Student: Which surface of the target, a CooT family nickel-binding protein from a Candidatus Lokiarchaeota archaeon, does this nanobody cover?
The target sequence is: MCEFTVKDLSDGSQLGEEIVVMSYTDEKSLLLKDILGVAQKMDSALIYDVDTLDQTCKLIQHPLINPFLTLVEKLSKNEVKTSDIEIVQEKLEEIKKSLE
The starting nanobody is: QVQLVETGGGLVQAGGSLRLSCAASGSTSSIYRVGWFRQAPGKEREFVATIFLSNDRAYYADSVKGRFTISRDNGKNMVYLQMHSLKPEDTAIYYCAALVRPSILTYTRFQYWGQGTQVTVSS

The predicted pose of the binder on its target:
């Protein structure tokens, strides 16, 4: 069975082990299921790298990811609303204020 | 603010055991995740073990699996790293780190770090 160790990209810390399913929910949380069928959800997580030789998967987490993925999915389906854009804008403003 | 203090380091023979302790104080109810990292001289700091405080799930670096166990004591704001079958390559300064509410800039980074405790494993 091909299972993955899931790690944080920034510090290498392990977020999951023996993971056999990785999928996004309708709400854009990343669902991880292990070989025993135990599931966990990772909010605002982006799959950054999958290496089948090392059996590792690296994730980035940031509050911008969920609203961004939602926006991009809706753009690709021509279903975008102004509110989807405004959510992303709000997160960008928070980031900008944090740099001041 | 969270303060972390590591204790339990020392000199031990190869094959021996040590238990490191991480005492947390301050705004500890906000801590979501605790990790142990280590840094040998001339090397980059590397992940050792982590525990999620919501469900006690623990994860380990491959180099320590089966030899190290992370655990915690809710009532005393203590996290432990039990180390068995120690090897000379485990020699390093060990740091306890805490992840609290993520900031918008550093969401995935541990924000609070202890001063470290030296572990030396002699052959």
């Amino acid at each position: 069975m091909c299972e993955f160790t899931v790690k944080d990209l920034s510090d290498g810390s392990q977020l999951g082990e023996e993971i056999v399913v990785m999928s996004y929910t309708d709400e854009k949380s990343l669902l991880l299921k292990d070989i025993l069928g135990v599931a966990q959800k990772m909010d605002s997580a982006l799959i950054y790298d999958v290496d089948t030789l090392d059996q590792t998967c690296k994730l980035i987490q940031h509050p911008l990811i969920n609203p961004f993925l939602t926006l991009v999915e809706k753009l690709s389906k021509n279903e975008v609303k102004t509110s989807d854009i405004e959510i992303v804008q709000e997160k960008l403003e928070e980031i900008k204020k944090s740099l001041e | 603010q969270v303060q972390l203090v590591e204790t339990g380091g020392g000199l031990v023979q190869a094959g021996g055991s040590l238990r490191l302790s991480c005492a947390a104080s301050g705004s500890t109810s906000s801590i979501y995740r605790v990790g142990w990292f280590r840094q040998a001289p001339g090397k980059e700091r590397e992940f050792v073990a982590t525990i999620f405080l919501s469900n006690d799930r623990a994860y380990y670096a491959d180099s320590v699996k089966g030899r190290f166990t992370i655990s915690r004591d809710n009532g005393k704001n203590m996290v432990y790293l039990q180390m068995h079958s120690l090897k000379p390559e485990d020699t390093a300064i060990y740091y306890c780190a805490a992840l609290v509410r993520p900031s918008i800039l550093t969401y995935t980074r541990f924000q609070y770090w202890g001063q470290g405790t030296q572990v030396t494993v002699s052959s």

Tutor: The modelled site spans a loop near the N-terminus, neighbouring strands and loops, and part of the C-terminal helix. The structures and the direction of every binding change are computed, and no measurement confirms them. Numbering runs sequentially along each chain, without an antibody scheme.

Student: What does Leu105Tyr, in the binder's CDR3, do in round one?

Tutor: The starting design has no reliable placement on the target, so Leu105 has no known partners. The variant ranks worse. Its placement is also uncertain, so contacts cannot explain why.

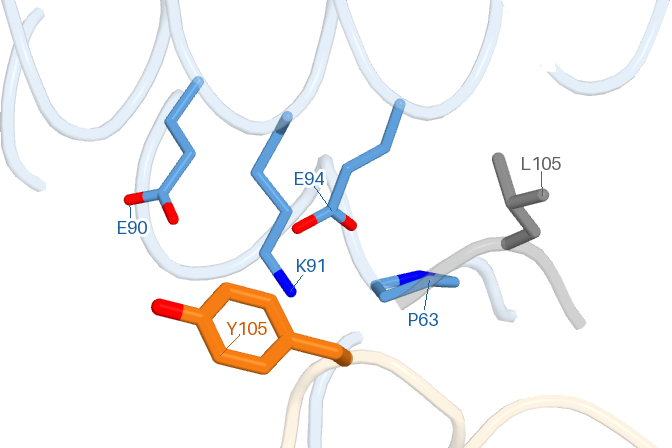
Leu105Tyr near target Pro63, Lys91 and Glu94, with the old binder laid onto the new pose, the old side chain gray, the new one orange and target residues blue. Each close-up shows one of several predicted models, with close polar atoms joined by dashes; the description keeps to bonds found in a majority of the models.

Student: Round two combines Arg57Tyr in CDR2 with Leu105Phe, Tyr107Asn and Thr108Ile in CDR3. How does it fare?

Tutor: These residues likewise have no dependable contacts to begin with. The combination underperforms the start in silico. It still has no settled pose, and no single substitution can be blamed.

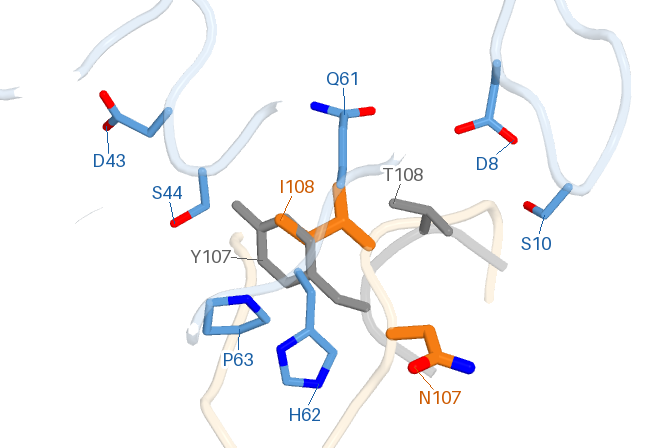
Thr108Ile and Tyr107Asn with target Asp8, Ser10, Gln61, His62 and Pro63.

Student: And Tyr59Met, in CDR2?

Tutor: Tyr59's partners are unknown at this stage. Replacing its ring with a flexible chain is expected to reduce affinity. No trustworthy structure emerges to give a reason, and the start remains the working design.

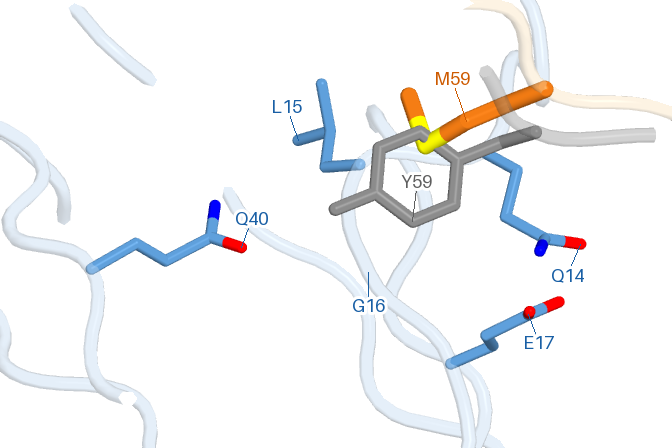
Tyr59Met beside target Gln14 through Glu17 and Gln40.

Student: Round four makes Tyr59Phe, plus Ser103Asn, Thr108Gly and Gln111Ala in CDR3. What happens?

Tutor: Again the old residues have no assignable contacts. This variant ranks better and becomes the working design, now with a credible pose. Phe59 lies against target Gln14, Leu15, Gly16 and Glu17, where a flat ring may suit the backbone exposed around a glycine. Binder Gly108 just grazes target Asp8, while Asn103 and Ala111 make no lasting contact. The credit belongs to the group.

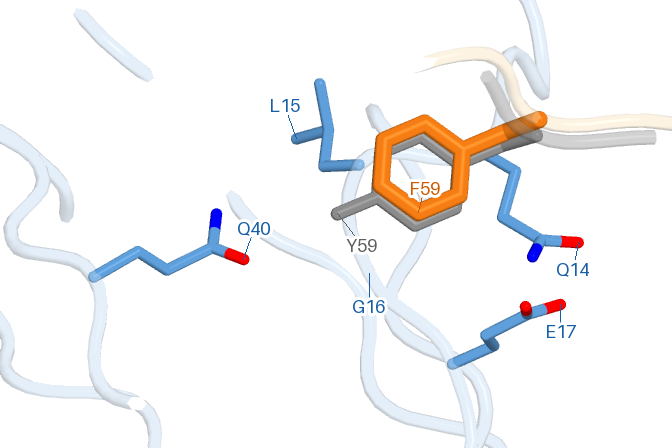
Tyr59Phe beside target Gln14 through Glu17 and Gln40.

Student: What about Pro102Asp, also in CDR3?

Tutor: Pro102 has no consistent contact with the target. The substitution is expected to enhance affinity and is carried forward. Asp102 has no steady partner either, so contacts do not explain the gain. Removing proline's backbone constraint might let CDR3 settle differently, but that is conjecture.

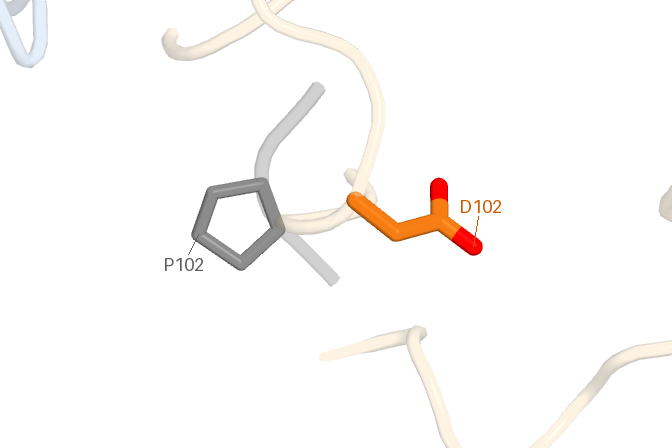
Pro102Asp, with no target residue close enough to be drawn.

Student: Round six brings Arg33Ile in CDR1, Phe59Ala, Arg109Asn and Phe110Tyr. What do those positions touch?

Tutor: Arg33 brushes target Ser13, Gln14 and Leu15, and Phe59 covers Gln14 through Glu17. In CDR3, Arg109 skims target Ser10 and Phe110 rests on Asp11. The variant is expected to be a much weaker binder, and its pose becomes unreliable. All four positions face the same target loop, so disturbing that patch is a plausible cause, though their shares cannot be separated.

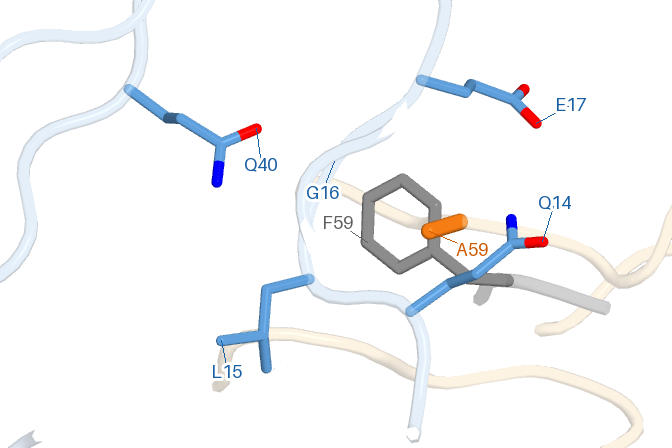
Phe59Ala beside target Gln14 through Glu17 and Gln40.

Student: Suppose Phe59Tyr restores the original residue on its own?

Tutor: Phe59 sits along target Gln14 through Glu17. With tyrosine the design ranks about the same, and phenylalanine stays. Tyr59 keeps that packing and adds a hydrogen bond to target Gln40, perhaps gaining no more than it gives up in bonds to water. This suggests that the shared ring is what counts, and that round four's gain owes more to its CDR3 substitutions.

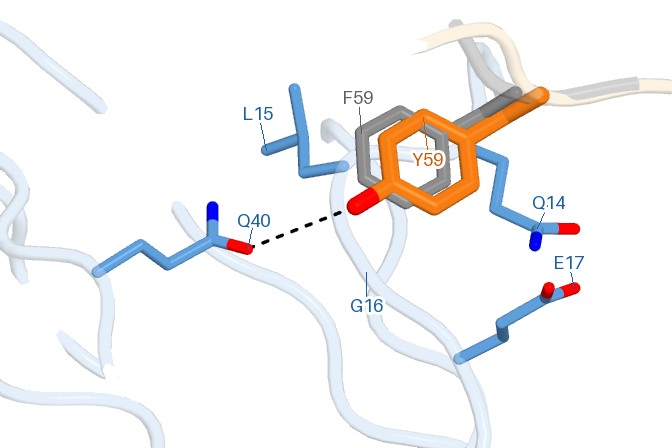
Phe59Tyr with target Gln14 through Glu17 and Gln40.

Student: How does Leu105Asp do in round eight?

Tutor: Leu105 nestles against Ser98 and Leu99 on the target's helix. The substitution is expected to reduce affinity. Asp105 only just reaches Ser98. Binder Ile104 also loses its backbone hydrogen bond to target His62, and Tyr107 its packing on Gln61. A short, charged side chain is probably a poor partner for leucine, and its neighbours seem to loosen with it. Tyrosine also fared worse here on the starting design, so bulk alone seems insufficient.

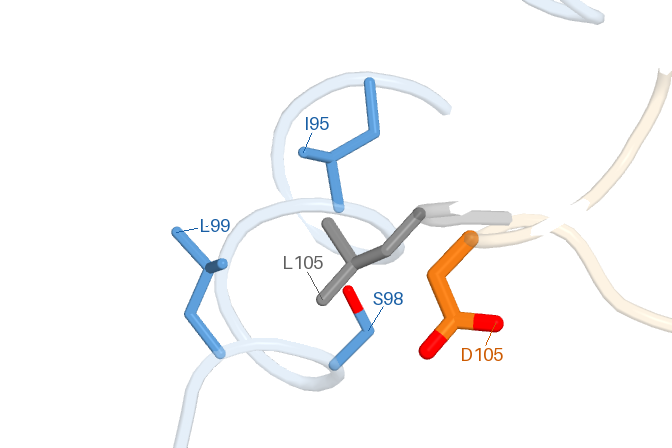
Leu105Asp facing target Ile95, Ser98 and Leu99.

Student: Next come Arg33Tyr, Phe59Gln, Leu105His and Tyr107Gln together. What is the prediction?

Tutor: Arg33 and Phe59 meet the target loop around Gln14, Leu105 meets Ser98 and Leu99, and Tyr107 lies on Gln61, His62 and Pro63. This set ranks far worse, with no dependable placement. Swapping packing residues for more polar ones could weaken both sides of the site, but Arg33 changes too, so the cause is unresolved.

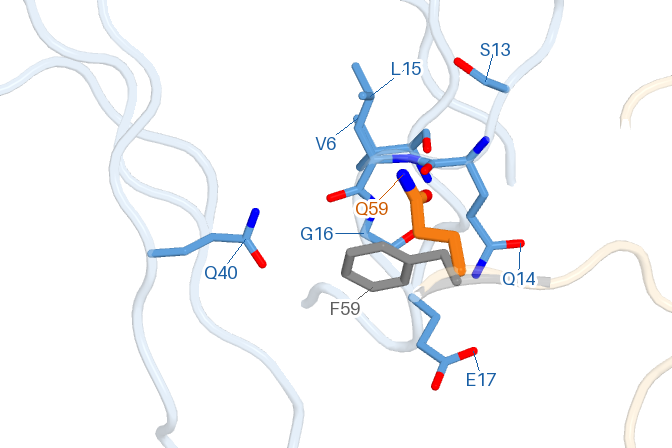
Phe59Gln, laid onto the earlier design's pose, near target Ser13 through Glu17 and Gln40.

Student: And Arg57Lys in round ten?

Tutor: Arg57 makes only glancing contact with target Val38 and Gln40. Predicted affinity is essentially unchanged, so the working design keeps arginine. Lys57 holds no steady contact, which suggests that those light touches contribute little.

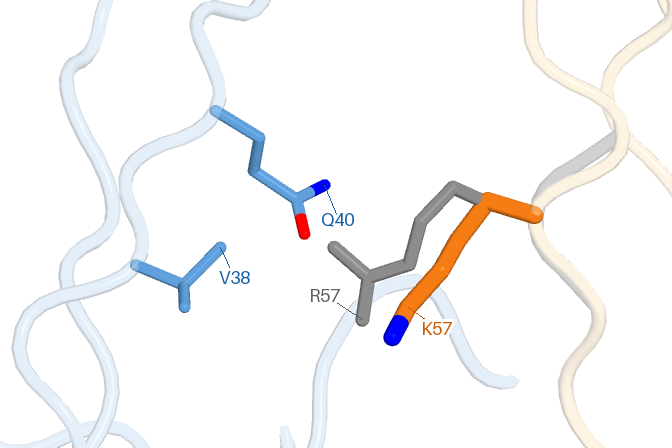
Arg57Lys near target Val38 and Gln40.

Student: Ile104Leu swaps one isomer for another. Does that register?

Tutor: Ile104 packs against target Pro63, Glu94 and Ile95, and hydrogen-bonds to His62 through the backbone. The leucine version underperforms in silico. It keeps the same partners and the hydrogen bond, so the contacts offer no explanation. Isoleucine branches closer to the backbone, which may fit this spot or steady CDR3 better.

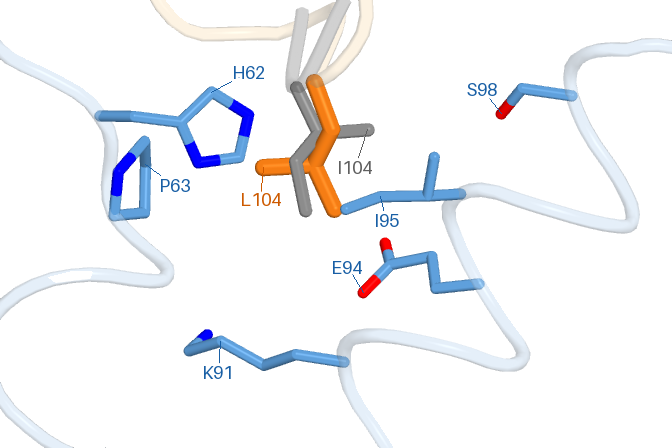
Ile104Leu among target His62, Pro63, Glu94 and Ile95.

Student: What comes of Phe110Asn?

Tutor: Phe110 leans on target Asp11. The variant is expected to be a weaker binder. Asn110 has no lasting contact, although binder Arg33 gains a salt bridge with target Asp8 and packs against Leu15. Those additions apparently do not make up for the broad surface of the ring.

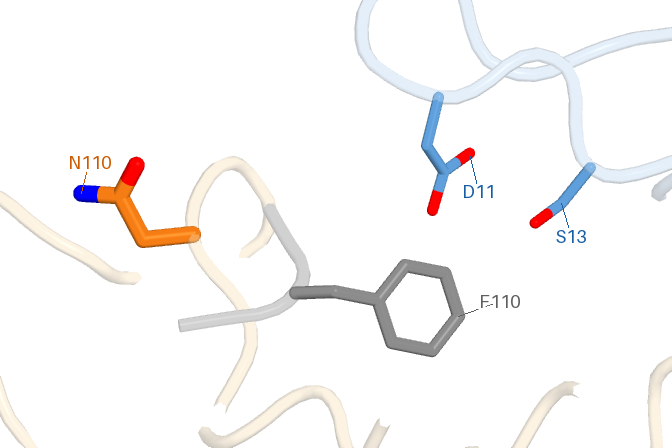
Phe110Asn near target Asp11 and Ser13.

Student: Round thirteen is Phe59Ile. How does that compare?

Tutor: The Phe59 ring spans target Gln14 through Glu17. Isoleucine ranks worse. It holds Gln14 and Leu15 but loses Gly16 and Glu17. Elsewhere, binder Phe37 gains packing on target Ser13, and Tyr60 a backbone hydrogen bond to Gln14, without closing the gap. Taken with methionine's loss and tyrosine's tie, this points to a need for a flat ring beyond simple hydrophobicity.

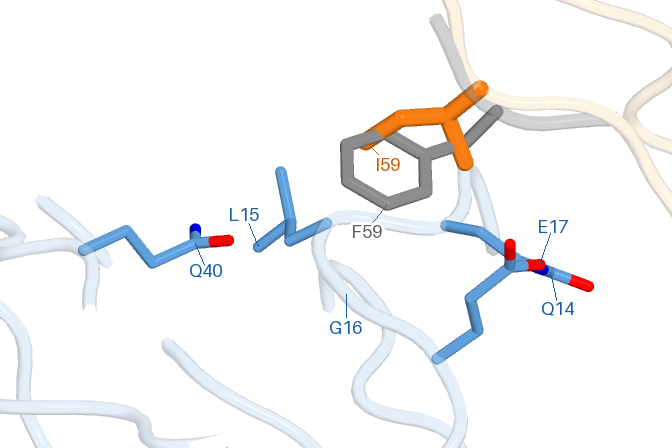
Phe59Ile beside target Gln14 through Glu17 and Gln40.

Student: What about Arg33Ala alone?

Tutor: Arg33 touches target Ser13, Gln14 and Leu15 only lightly. Alanine is expected to reduce affinity sharply, and the pose is no longer credible. Such faint contacts do not account for so large a loss. Arginine may complement the acidic target loop, which carries Asp11 and has Asp8 beside it, or it may support the binder's own loops. Losing it could also explain much of rounds six and nine.

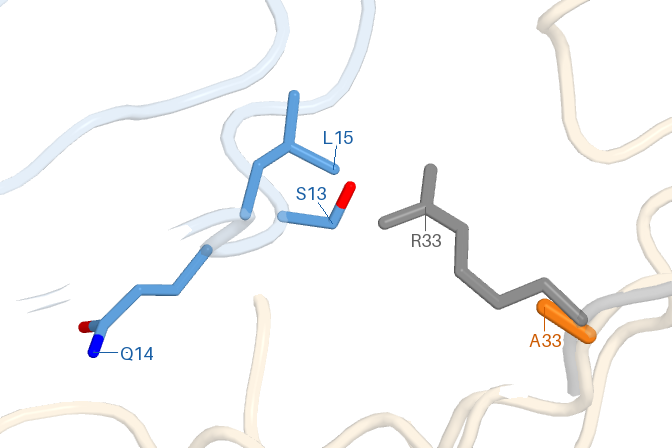
Arg33Ala near target Ser13, Gln14 and Leu15.

Student: How do Arg33Lys, Phe59Trp, Ile104Lys and Tyr107Ile fare together?

Tutor: Arg33 and Phe59 face the target's Gln14 region, Ile104 sits between Pro63 and the helix, and Tyr107 covers Gln61 through Pro63. The variant underperforms badly in silico and cannot be placed reliably. Keeping a positive charge at 33 and a ring at 59 is not enough in this combination. Lys104 may put charge where nonpolar packing is needed, but nothing isolates it, nor shows whether Lys33 or Trp59 would be tolerated alone.

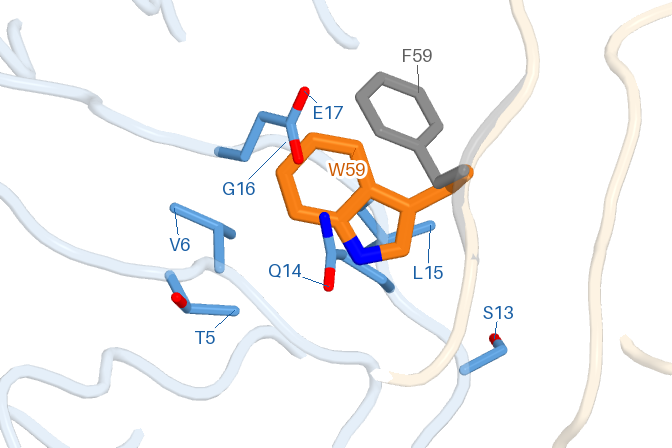
Phe59Trp, laid onto the earlier design's pose, near target Val6 and Ser13 through Glu17.

Student: And Thr50Asn, in CDR2?

Tutor: Thr50 just brushes target Gln14. The variant ranks far better and becomes the working design. Asn50 hydrogen-bonds to the backbone of Gln14, and binder Phe52 now packs against target Leu15. The amide reaches farther than threonine's hydroxyl and probably pins the loop where the nearby rings can lie against it.

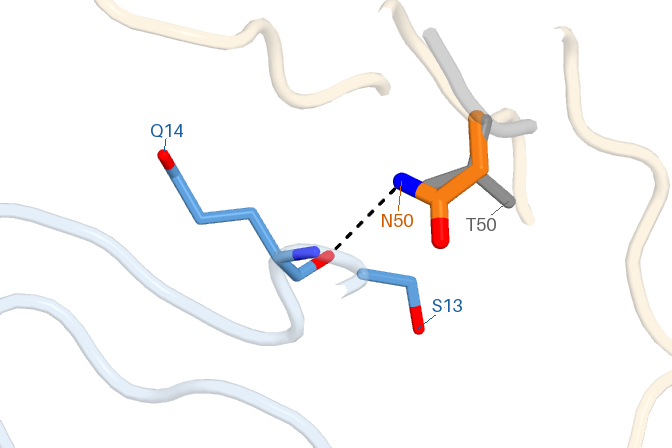
Thr50Asn with target Ser13 and Gln14.

Student: Which design comes out best overall?

Tutor: That one. It carries Thr50Asn, Tyr59Phe, Pro102Asp, Ser103Asn, Thr108Gly and Gln111Ala, ranks far better than the start, and has a confidently predicted interface.
Its sequence is: QVQLVETGGGLVQAGGSLRLSCAASGSTSSIYRVGWFRQAPGKEREFVANIFLSNDRAFYADSVKGRFTISRDNGKNMVYLQMHSLKPEDTAIYYCAALVRDNILTYGRFAYWGQGTQVTVSS

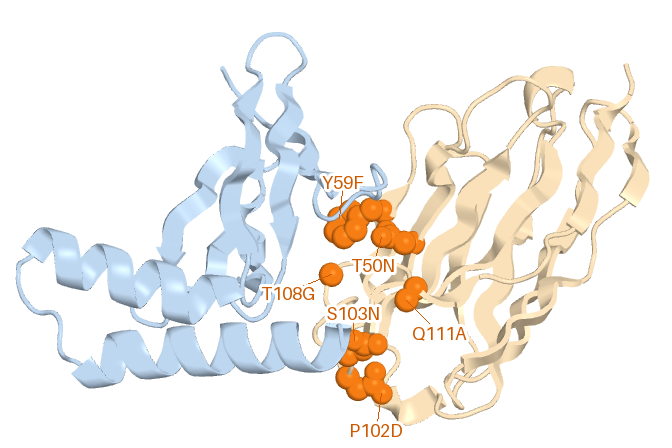
The whole final complex, with the target pale blue, the binder pale orange and side chains that differ from the start as orange spheres.

Student: So what does this target want from a binder?

Tutor: The predictions favor a grip on two patches. Along the target loop from Asp11 to Glu17, they favor asparagine at binder position 50 to bond with the backbone, phenylalanine or tyrosine at 59, and phenylalanine at 110. They also favor arginine at 33, which hydrogen-bonds to target Ser13 in the final model. Binder Phe37, Phe47 and Phe52 add packing there, and Lys65 forms a salt bridge with target Glu17, though none of these is tested by substitution.

On the other patch, the predictions favor isoleucine at 104 against target Pro63, Glu94 and Ile95, and leucine at 105 against Ser98 and Leu99. Binder Tyr107 covers target Gln61 through Pro63 but is never changed alone. Aspartate is preferred to proline at 102, for reasons the contacts leave open. Position 57 accepts arginine or lysine, although Arg57 ends up hydrogen-bonded to target Gln40.

The changes to avoid, on these predictions, are trimming Arg33, giving up the ring at 59 or 110, putting aspartate at 105, and even swapping Ile104 for leucine.